Side-chain edits in a nanobody designed against a grass cupin domain

The target is the (S)-ureidoglycine aminohydrolase cupin domain-containing protein from Poaceae: MASSSGTAATNAGDTAATTAITVERKPAAARLSELGVRSWPKWGGPPGRYPLSYGARQTCYIVRGKASAAVEGSPEAGVQFGAGDLVVFARGTRCTWHIAAAVDMHYAFDPP

Starting nanobody, numbered sequentially rather than by an antibody scheme: EVQLVESGGGLVQAGGSLRLSCVASGITSFTGNLAWYRQPPGNERDWVATINDGGILYADSVKGRFTVSRDNAKNTLYLQMNSLEPEDTATYYCWDYEYGIWGQGTLVTVSS

This is the structural model for those sequences.
Amino acid sequence: MASSSGTAATNAGDTAATTAITVERKPAAARLSELGVRSWPKWGGPPGRYPLSYGARQTCYIVRGKASAAVEGSPEAGVQFGAGDLVVFARGTRCTWHIAAAVDMHYAFDPP
Amino acid sequence: EVQLVESGGGLVQAGGSLRLSCVASGITSFTGNLAWYRQPPGNERDWVATINDGGILYADSVKGRFTVSRDNAKNTLYLQMNSLEPEDTATYYCWDYEYGIWGQGTLVTVSS
């Protein structure tokens, strides 16, 4: 199901209530299959600091590892996540991941 | 044993260019998630770029100036660094996620 169906005349305005990072804890296998996670590109990295800015909404499924992401200028909006979690970064988010245990994940960017 | 050897570092003036190489020896599979990291003097190791099946991802601070490529026949990863700035001064390391190994590093010094 395409996510682009909501671009016309919906509540598309980016309000102050938009959460920069959201975490869905350990979604069921059926949901991952419906999203097509297994076909997404893979990424991995060792413990360390990863500064990122998101030009498009990114969805990540964490296969293993442990990390946190701190939003630039809003440390209280940061999250922790790990194996089995589905994490979404809103378009325009600037954050730094701190990887505590080496991460293995699949990721996809929304189309523009 | 698998080893990574970085080379190509040196002293360069701001605005200049350098090309770094990372050669893998010992095992022929140099096709997984490959990355460049850098460690500025007195600081932690920062991610620079990753090349994987989904393409190439760059840290925000190097986008547009750095380009990653690889030559699988030579088991070599490259980092082309253009428009160098003093803030790019660091020891540059390559990382092979599949084997979980680092190289020894190559020092890049950018003078103003």
């Amino acid at each position: 199901m395409a996510s682009s169906s909501g671009t016309a005349a919906t509540n598309a305005g980016d309000t102050a209530a938009t959460t920069a990072i959201t975490v869905e804890r350990k979604p069921a296998a059926a949901r991952l299959s419906e999203l097509g996670v297994r076909s997404w590109p893979k990424w991995g990295g060792p413990p360390g600091r990863y500064p990122l800015s998101y030009g498009a909404r990114q969805t990540c499924y964490i296969v293993r590892g442990k990390a946190s992401a701190a939003v630039e200028g809003s440390p209280e909006a940061g999250v922790q996540f790990g194996a089995g979690d589905l994490v979404v970064f809103a378009r325009g988010t600037r954050c730094t991941w701190h990887i505590a245990a080496a991460v293995d994940m699949h990721y996809a960017f929304d189309p523009p | 044993e698998v080893q990574l050897v970085e080379s190509g570092g040196g002293l360069v003036q701001a605005g200049g260019s350098l090309r770094l190489s990372c050669v893998a020896s010992g095992i022929t599979s140099f096709t997984g998630n490959l990355a460049w990291y850098r460690q500025p003097p007195g600081n932690e190791r920062d991610w620079v770029a990753t090349i994987n099946d989904g393409g190439i991802l760059y840290a925000d601070s190097v986008k547009g100036r750095f380009t990653v490529s690889r030559d699988n026949a030579k088991n070599t990863l490259y980092l082309q660094m253009n428009s160098l700035e003093p803030e790019d001064t660091a020891t540059y390391y390559c990382w092979d996620y599949e084997y979980g190994i680092w190289g020894q590093g190559t020092l890049v010094t950018v003078s103003s």

All structures and effects on binding described here are computed predictions, not measurements.

Round 1. The edit N33→F, in the binder's CDR1, gives a poorer predicted binder than the starting design. N33 only grazes target W43 and G44, and with phenylalanine in its place the complex cannot be modelled with confidence. A rigid ring that makes no hydrogen bonds may be ill suited to this spot, although the uncertain structure cannot confirm that. The starting design remains the running best.

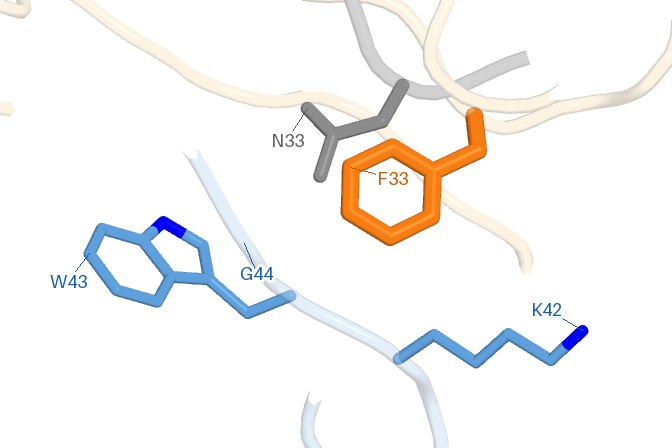
N33→F beside target K42, W43 and G44, with the old side chain in gray, the new one in orange and target residues in blue. The close-ups each come from a single predicted structure, whose polar contacts are dashed; some don't hold up in repeat predictions, and the text doesn't count them.

Round 2. With A59→Q, in CDR2, computed binding goes up sharply. The short alanine hardly reaches target P51, whereas glutamine lies against it. Contacts also appear elsewhere: binder E44 hydrogen-bonds to target H98, the backbones of binder R45 and target R49 pair, and binder L57 rests on target Y107. The longer side chain probably fills space beside the proline and helps the wider interface settle. The edit is carried forward.

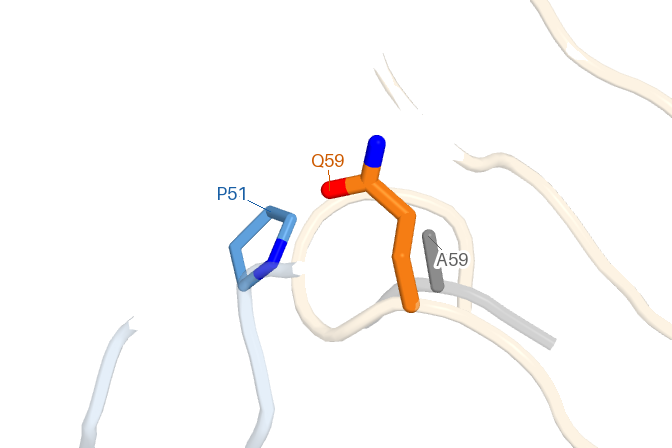
A59→Q shown with target P51.

Round 3. Y97→T, in CDR3, is predicted to bind much worse than the running best. The tyrosine lies against target G44 and D104 and hydrogen-bonds to D104, while the threonine variant has no reliable modelled position on the target. Threonine keeps a hydroxyl, but it presumably lacks the reach to deliver it to the aspartate and has no ring to cover the glycine. Y97 stays.

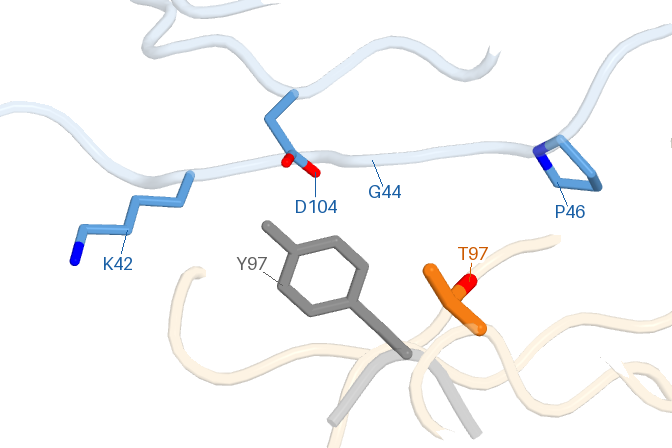
Y97→T with target K42, G44, P46 and D104.

Round 4. The CDR2 edit G54→A leaves computed binding essentially unchanged. Glycine sits at the fringe of target P41 and Y107, and the added methyl group settles against P41. There seems to be room for a small side chain, but the new contact brings no clear benefit, so the running best keeps its glycine.

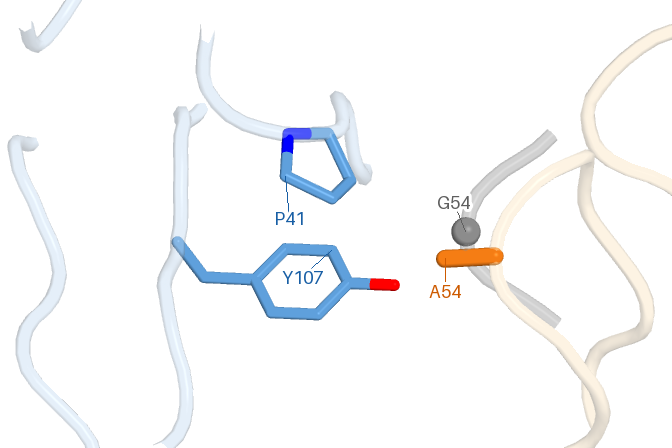
G54→A near target P41 and Y107.

Round 5. For N52→D, also in CDR2, the predicted effect is strongly negative. N52 hydrogen-bonds to the backbone of target K42 and to target Y107; with aspartate, no trustworthy arrangement of the complex emerges. The two side chains are almost the same shape, which points to chemistry as the likely cause: aspartate gives up the amide's hydrogen-bond donor and brings a charge into the interface. The edit is dropped.

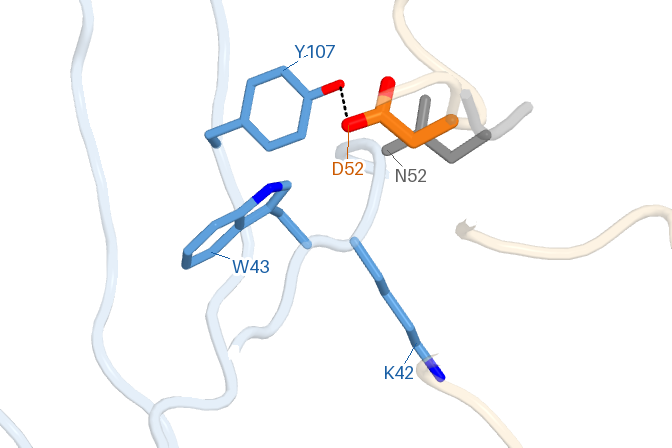
N52→D among target K42, W43 and Y107.

Round 6. N33→Q makes a better predicted binder. In the running best, N33 merely brushes target K42, W43 and G44. Glutamine, longer by a methylene group, rests on W43 and hydrogen-bonds to the G44 backbone. Together with the phenylalanine result, this suggests that the position rewards extra reach when it comes with flexibility and a polar tip. Q33 joins Q59 in the running best.

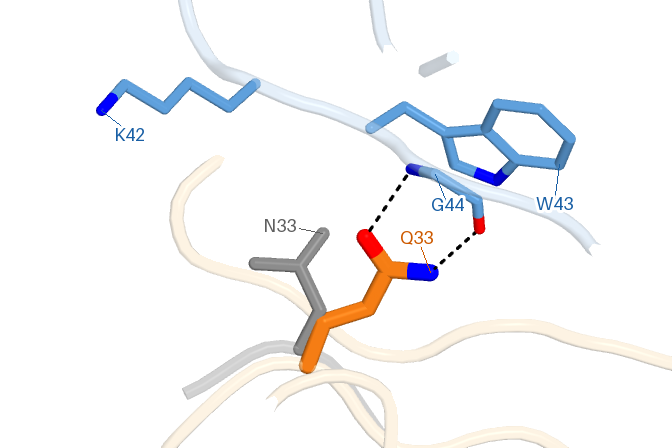
N33→Q alongside target K42, W43 and G44.

Round 7. On making Y97→H, computed binding goes down steeply. Tyrosine's contacts with target G44 and D104, including the hydrogen bond to D104, give way to a complex too uncertain to interpret. Histidine is aromatic and can donate a hydrogen bond, but it is shorter than tyrosine. Since threonine also fares badly, the site probably needs the full length of the ring and its hydroxyl. Tyrosine is retained.

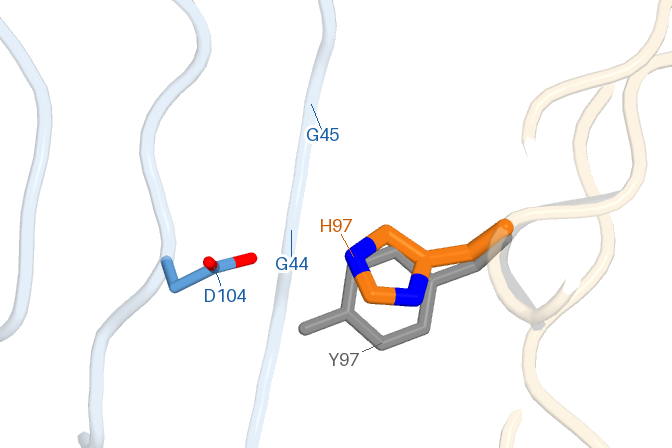
Y97→H, with the variant laid onto the earlier design's pose, beside target G44, G45 and D104.

Round 8. The N52→Q variant is a far poorer predicted binder. Glutamine makes neither the hydrogen bond to the target K42 backbone nor that to Y107, and only skims K42, W43 and Y107. Binder T50 also loses its packing and hydrogen bond with target W43, and binder D60 its backbone pairing with target P51. An amide alone is apparently not enough, and the extra length seems to misplace it and unsettle other contacts. The running best is unchanged.

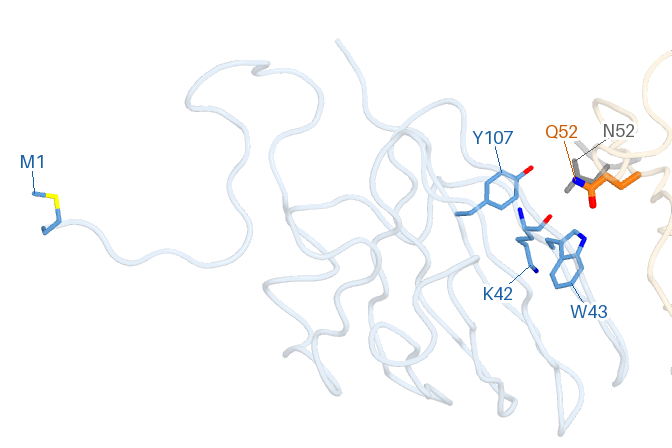
N52→Q with target M1, K42, W43 and Y107.

Round 9. G100→D, in CDR3, has a positive predicted effect. Neither glycine nor aspartate makes a persistent contact with the target, so the contacts do not explain the gain. An influence on the loop's shape or on overall charge is possible but untested. D100 is carried forward with Q33 and Q59.

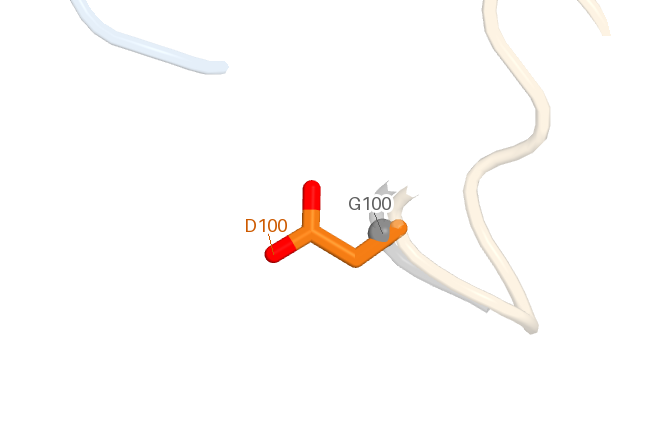
G100→D, with no target residue close enough to be drawn.

Round 10. With G54→R, the nanobody is predicted to bind worse. Where glycine only just meets target P41 and Y107, arginine leans on P41, as alanine does. However, binder D60 no longer packs against target P51 and L52. A long side chain here may nudge the binder enough to loosen another part of the interface. The edit is not kept.

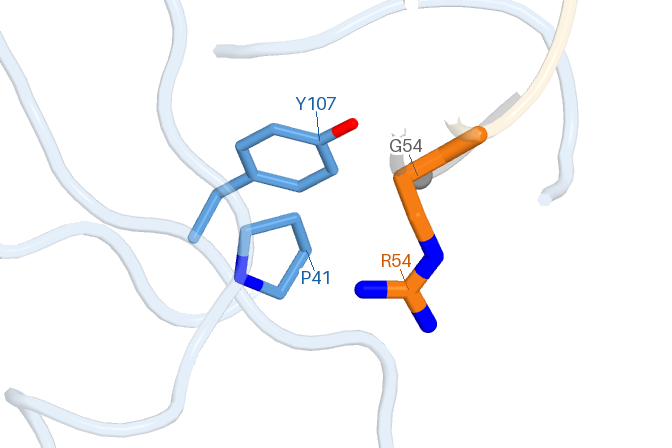
G54→R next to target P41 and Y107.

Round 11. G54→L sends computed binding down by a wide margin. Leucine also replaces glycine's faint contacts with packing on target P41, but binder L57 comes away from target F109, and binder D60 loses both its packing and its backbone hydrogen bond with target P51. Alanine, arginine and leucine all reach P41 without a predicted gain, and only the smallest is tolerated. Bulk is the likely problem, with branched leucine perhaps harder to accommodate than flexible arginine. G54 stays.

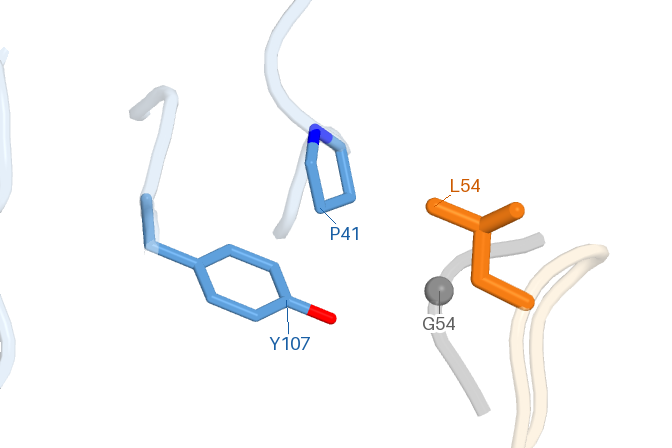
G54→L with target P41 and Y107.

Round 12. The predicted effect of N52→E is heavily negative. Glutamate keeps a hydrogen bond to target Y107 and lies against that residue, but the bond to the target K42 backbone is gone. Binder L57 and D60 also stop packing on target F109 and P51, respectively. Aspartate, glutamine and glutamate all fall well short, which suggests that the site needs both the length and the neutral amide of asparagine. N52 is retained.

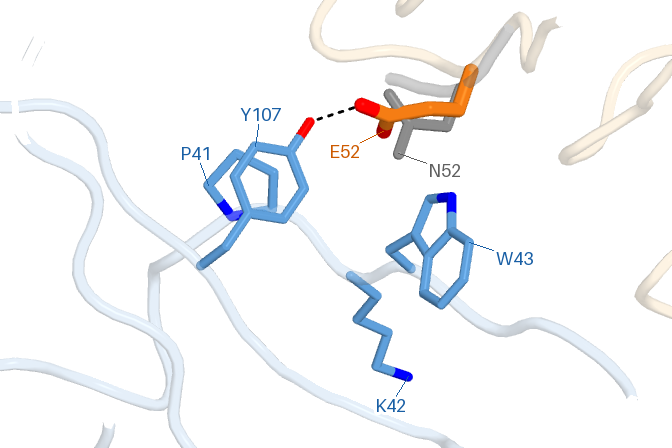
N52→E shown with target P41, K42, W43 and Y107.

Round 13. L57→I, in CDR2, yields a poorer predicted binder. Leucine sits against target F109, whereas isoleucine loses that contact and only grazes W43 and Y107. The two are equal in size and similarly hydrophobic, so shape is the probable cause: branching closer to the backbone may keep isoleucine from meeting the F109 ring. The running best keeps leucine.

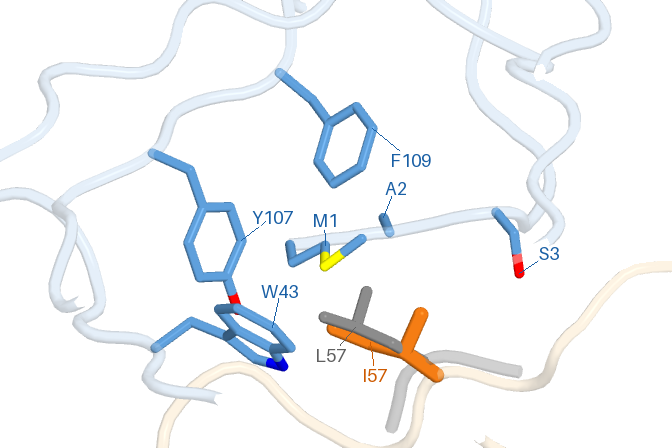
L57→I with nearby target residues, including W43, Y107 and F109.

Round 14. After the CDR2 edit D53→L, the design is predicted to bind far worse. Aspartate has only glancing contact with target P41 and K42, and leucine has no lasting contact at all. So small a difference does not account for so large a drop. The negative charge may be useful near the lysine, or a hydrophobic residue may disfavor the loop's conformation. The edit is discarded.

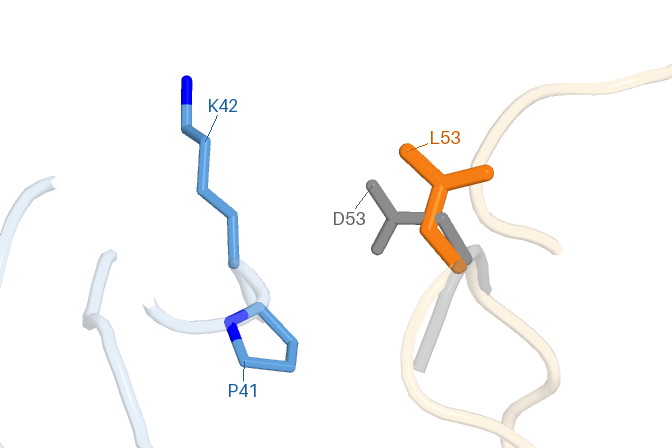
D53→L near target P41 and K42.

Round 15. With D53→E, computed binding holds roughly level. Like leucine, glutamate lacks even aspartate's light contact with target P41 and K42, yet it carries no clear penalty. The comparison suggests that charge or polarity matters more here than direct contact. With nothing gained, D53 stays.

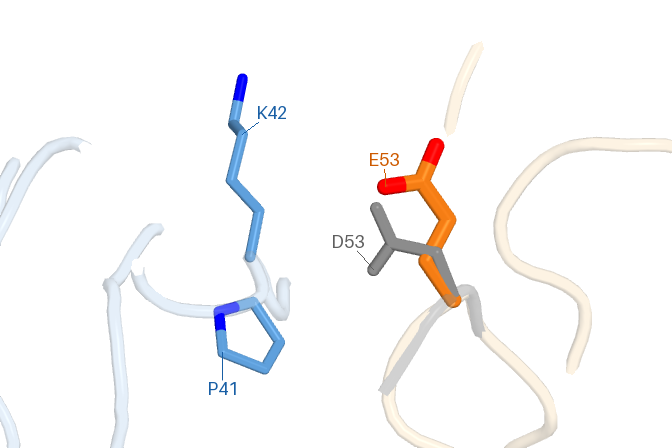
D53→E beside target P41 and K42.

Round 16. L57→W lowers computed binding. Leucine's packing against target F109 is replaced by only marginal contact with Y107 and F109. Binder T50 also loses its hydrogen bond and packing with target W43, and binder D60 its backbone bond with target P51. As with isoleucine, hydrophobicity seems insufficient without the right shape, and the large ring may also displace its neighbors. The edit is not adopted.

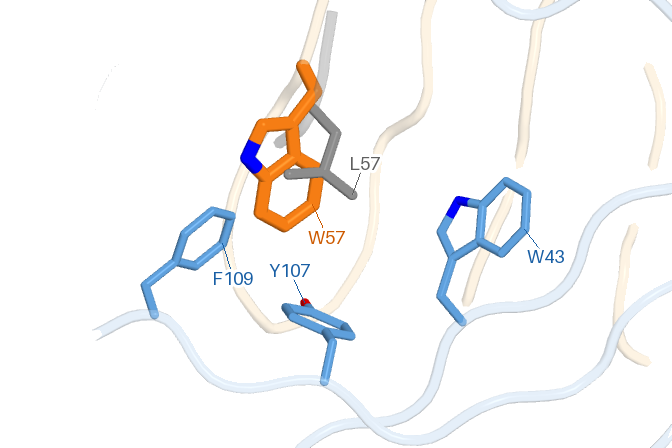
L57→W with target W43, Y107 and F109.

The best design overall carries N33→Q/A59→Q/G100→D, has a confidently modelled interface and is predicted to bind far better than the start: EVQLVESGGGLVQAGGSLRLSCVASGITSFTGQLAWYRQPPGNERDWVATINDGGILYQDSVKGRFTVSRDNAKNTLYLQMNSLEPEDTATYYCWDYEYDIWGQGTLVTVSS

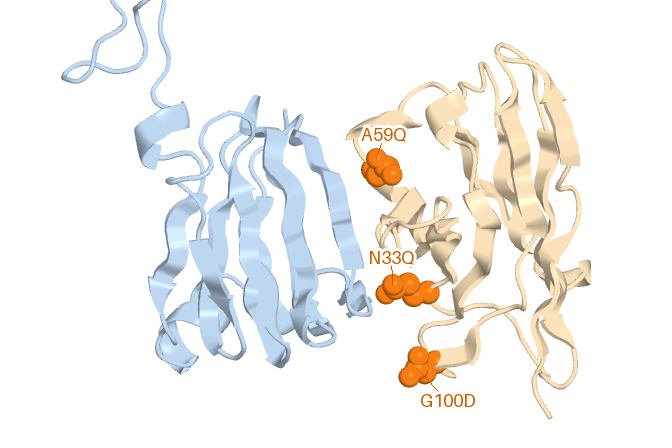
The whole final complex, with the target in pale blue, the binder in pale orange and the side chains that differ from the start as orange spheres.

The predictions favor a binder that follows the target's stretch from K42 to S53 with both its loops and its framework. Binder Y37, W95 and W102 gather around target P46, and Y37 and W47 meet target Y50. Binder R45 and W47 pair with the backbone of target R49, whose side chain forms a salt bridge with binder D46. Binder T50 hydrogen-bonds to target W43, binder D60 and K63 engage target S53, and D60 also forms a salt bridge with target R94. These positions are not edited here, so their importance is inferred from contacts alone.

Among the edited binder positions, the predictions favor asparagine at 52 to link target K42 and Y107, tyrosine at 97 to span G44 and D104, and leucine at 57 to meet F109. Glutamine is preferred at 33, against target W43 and the G44 backbone, and at 59, against target P51. Position 53 does best with an acidic residue, 54 with glycine or alanine, and 100 with aspartate, for reasons the contacts do not reveal. The predictions argue against phenylalanine at 33, leucine at 53, bulk at 54, and shorter side chains at 97. They also discourage seemingly conservative swaps at 52 and 57, where exact length, shape and hydrogen-bonding ability appear to count for more than general resemblance.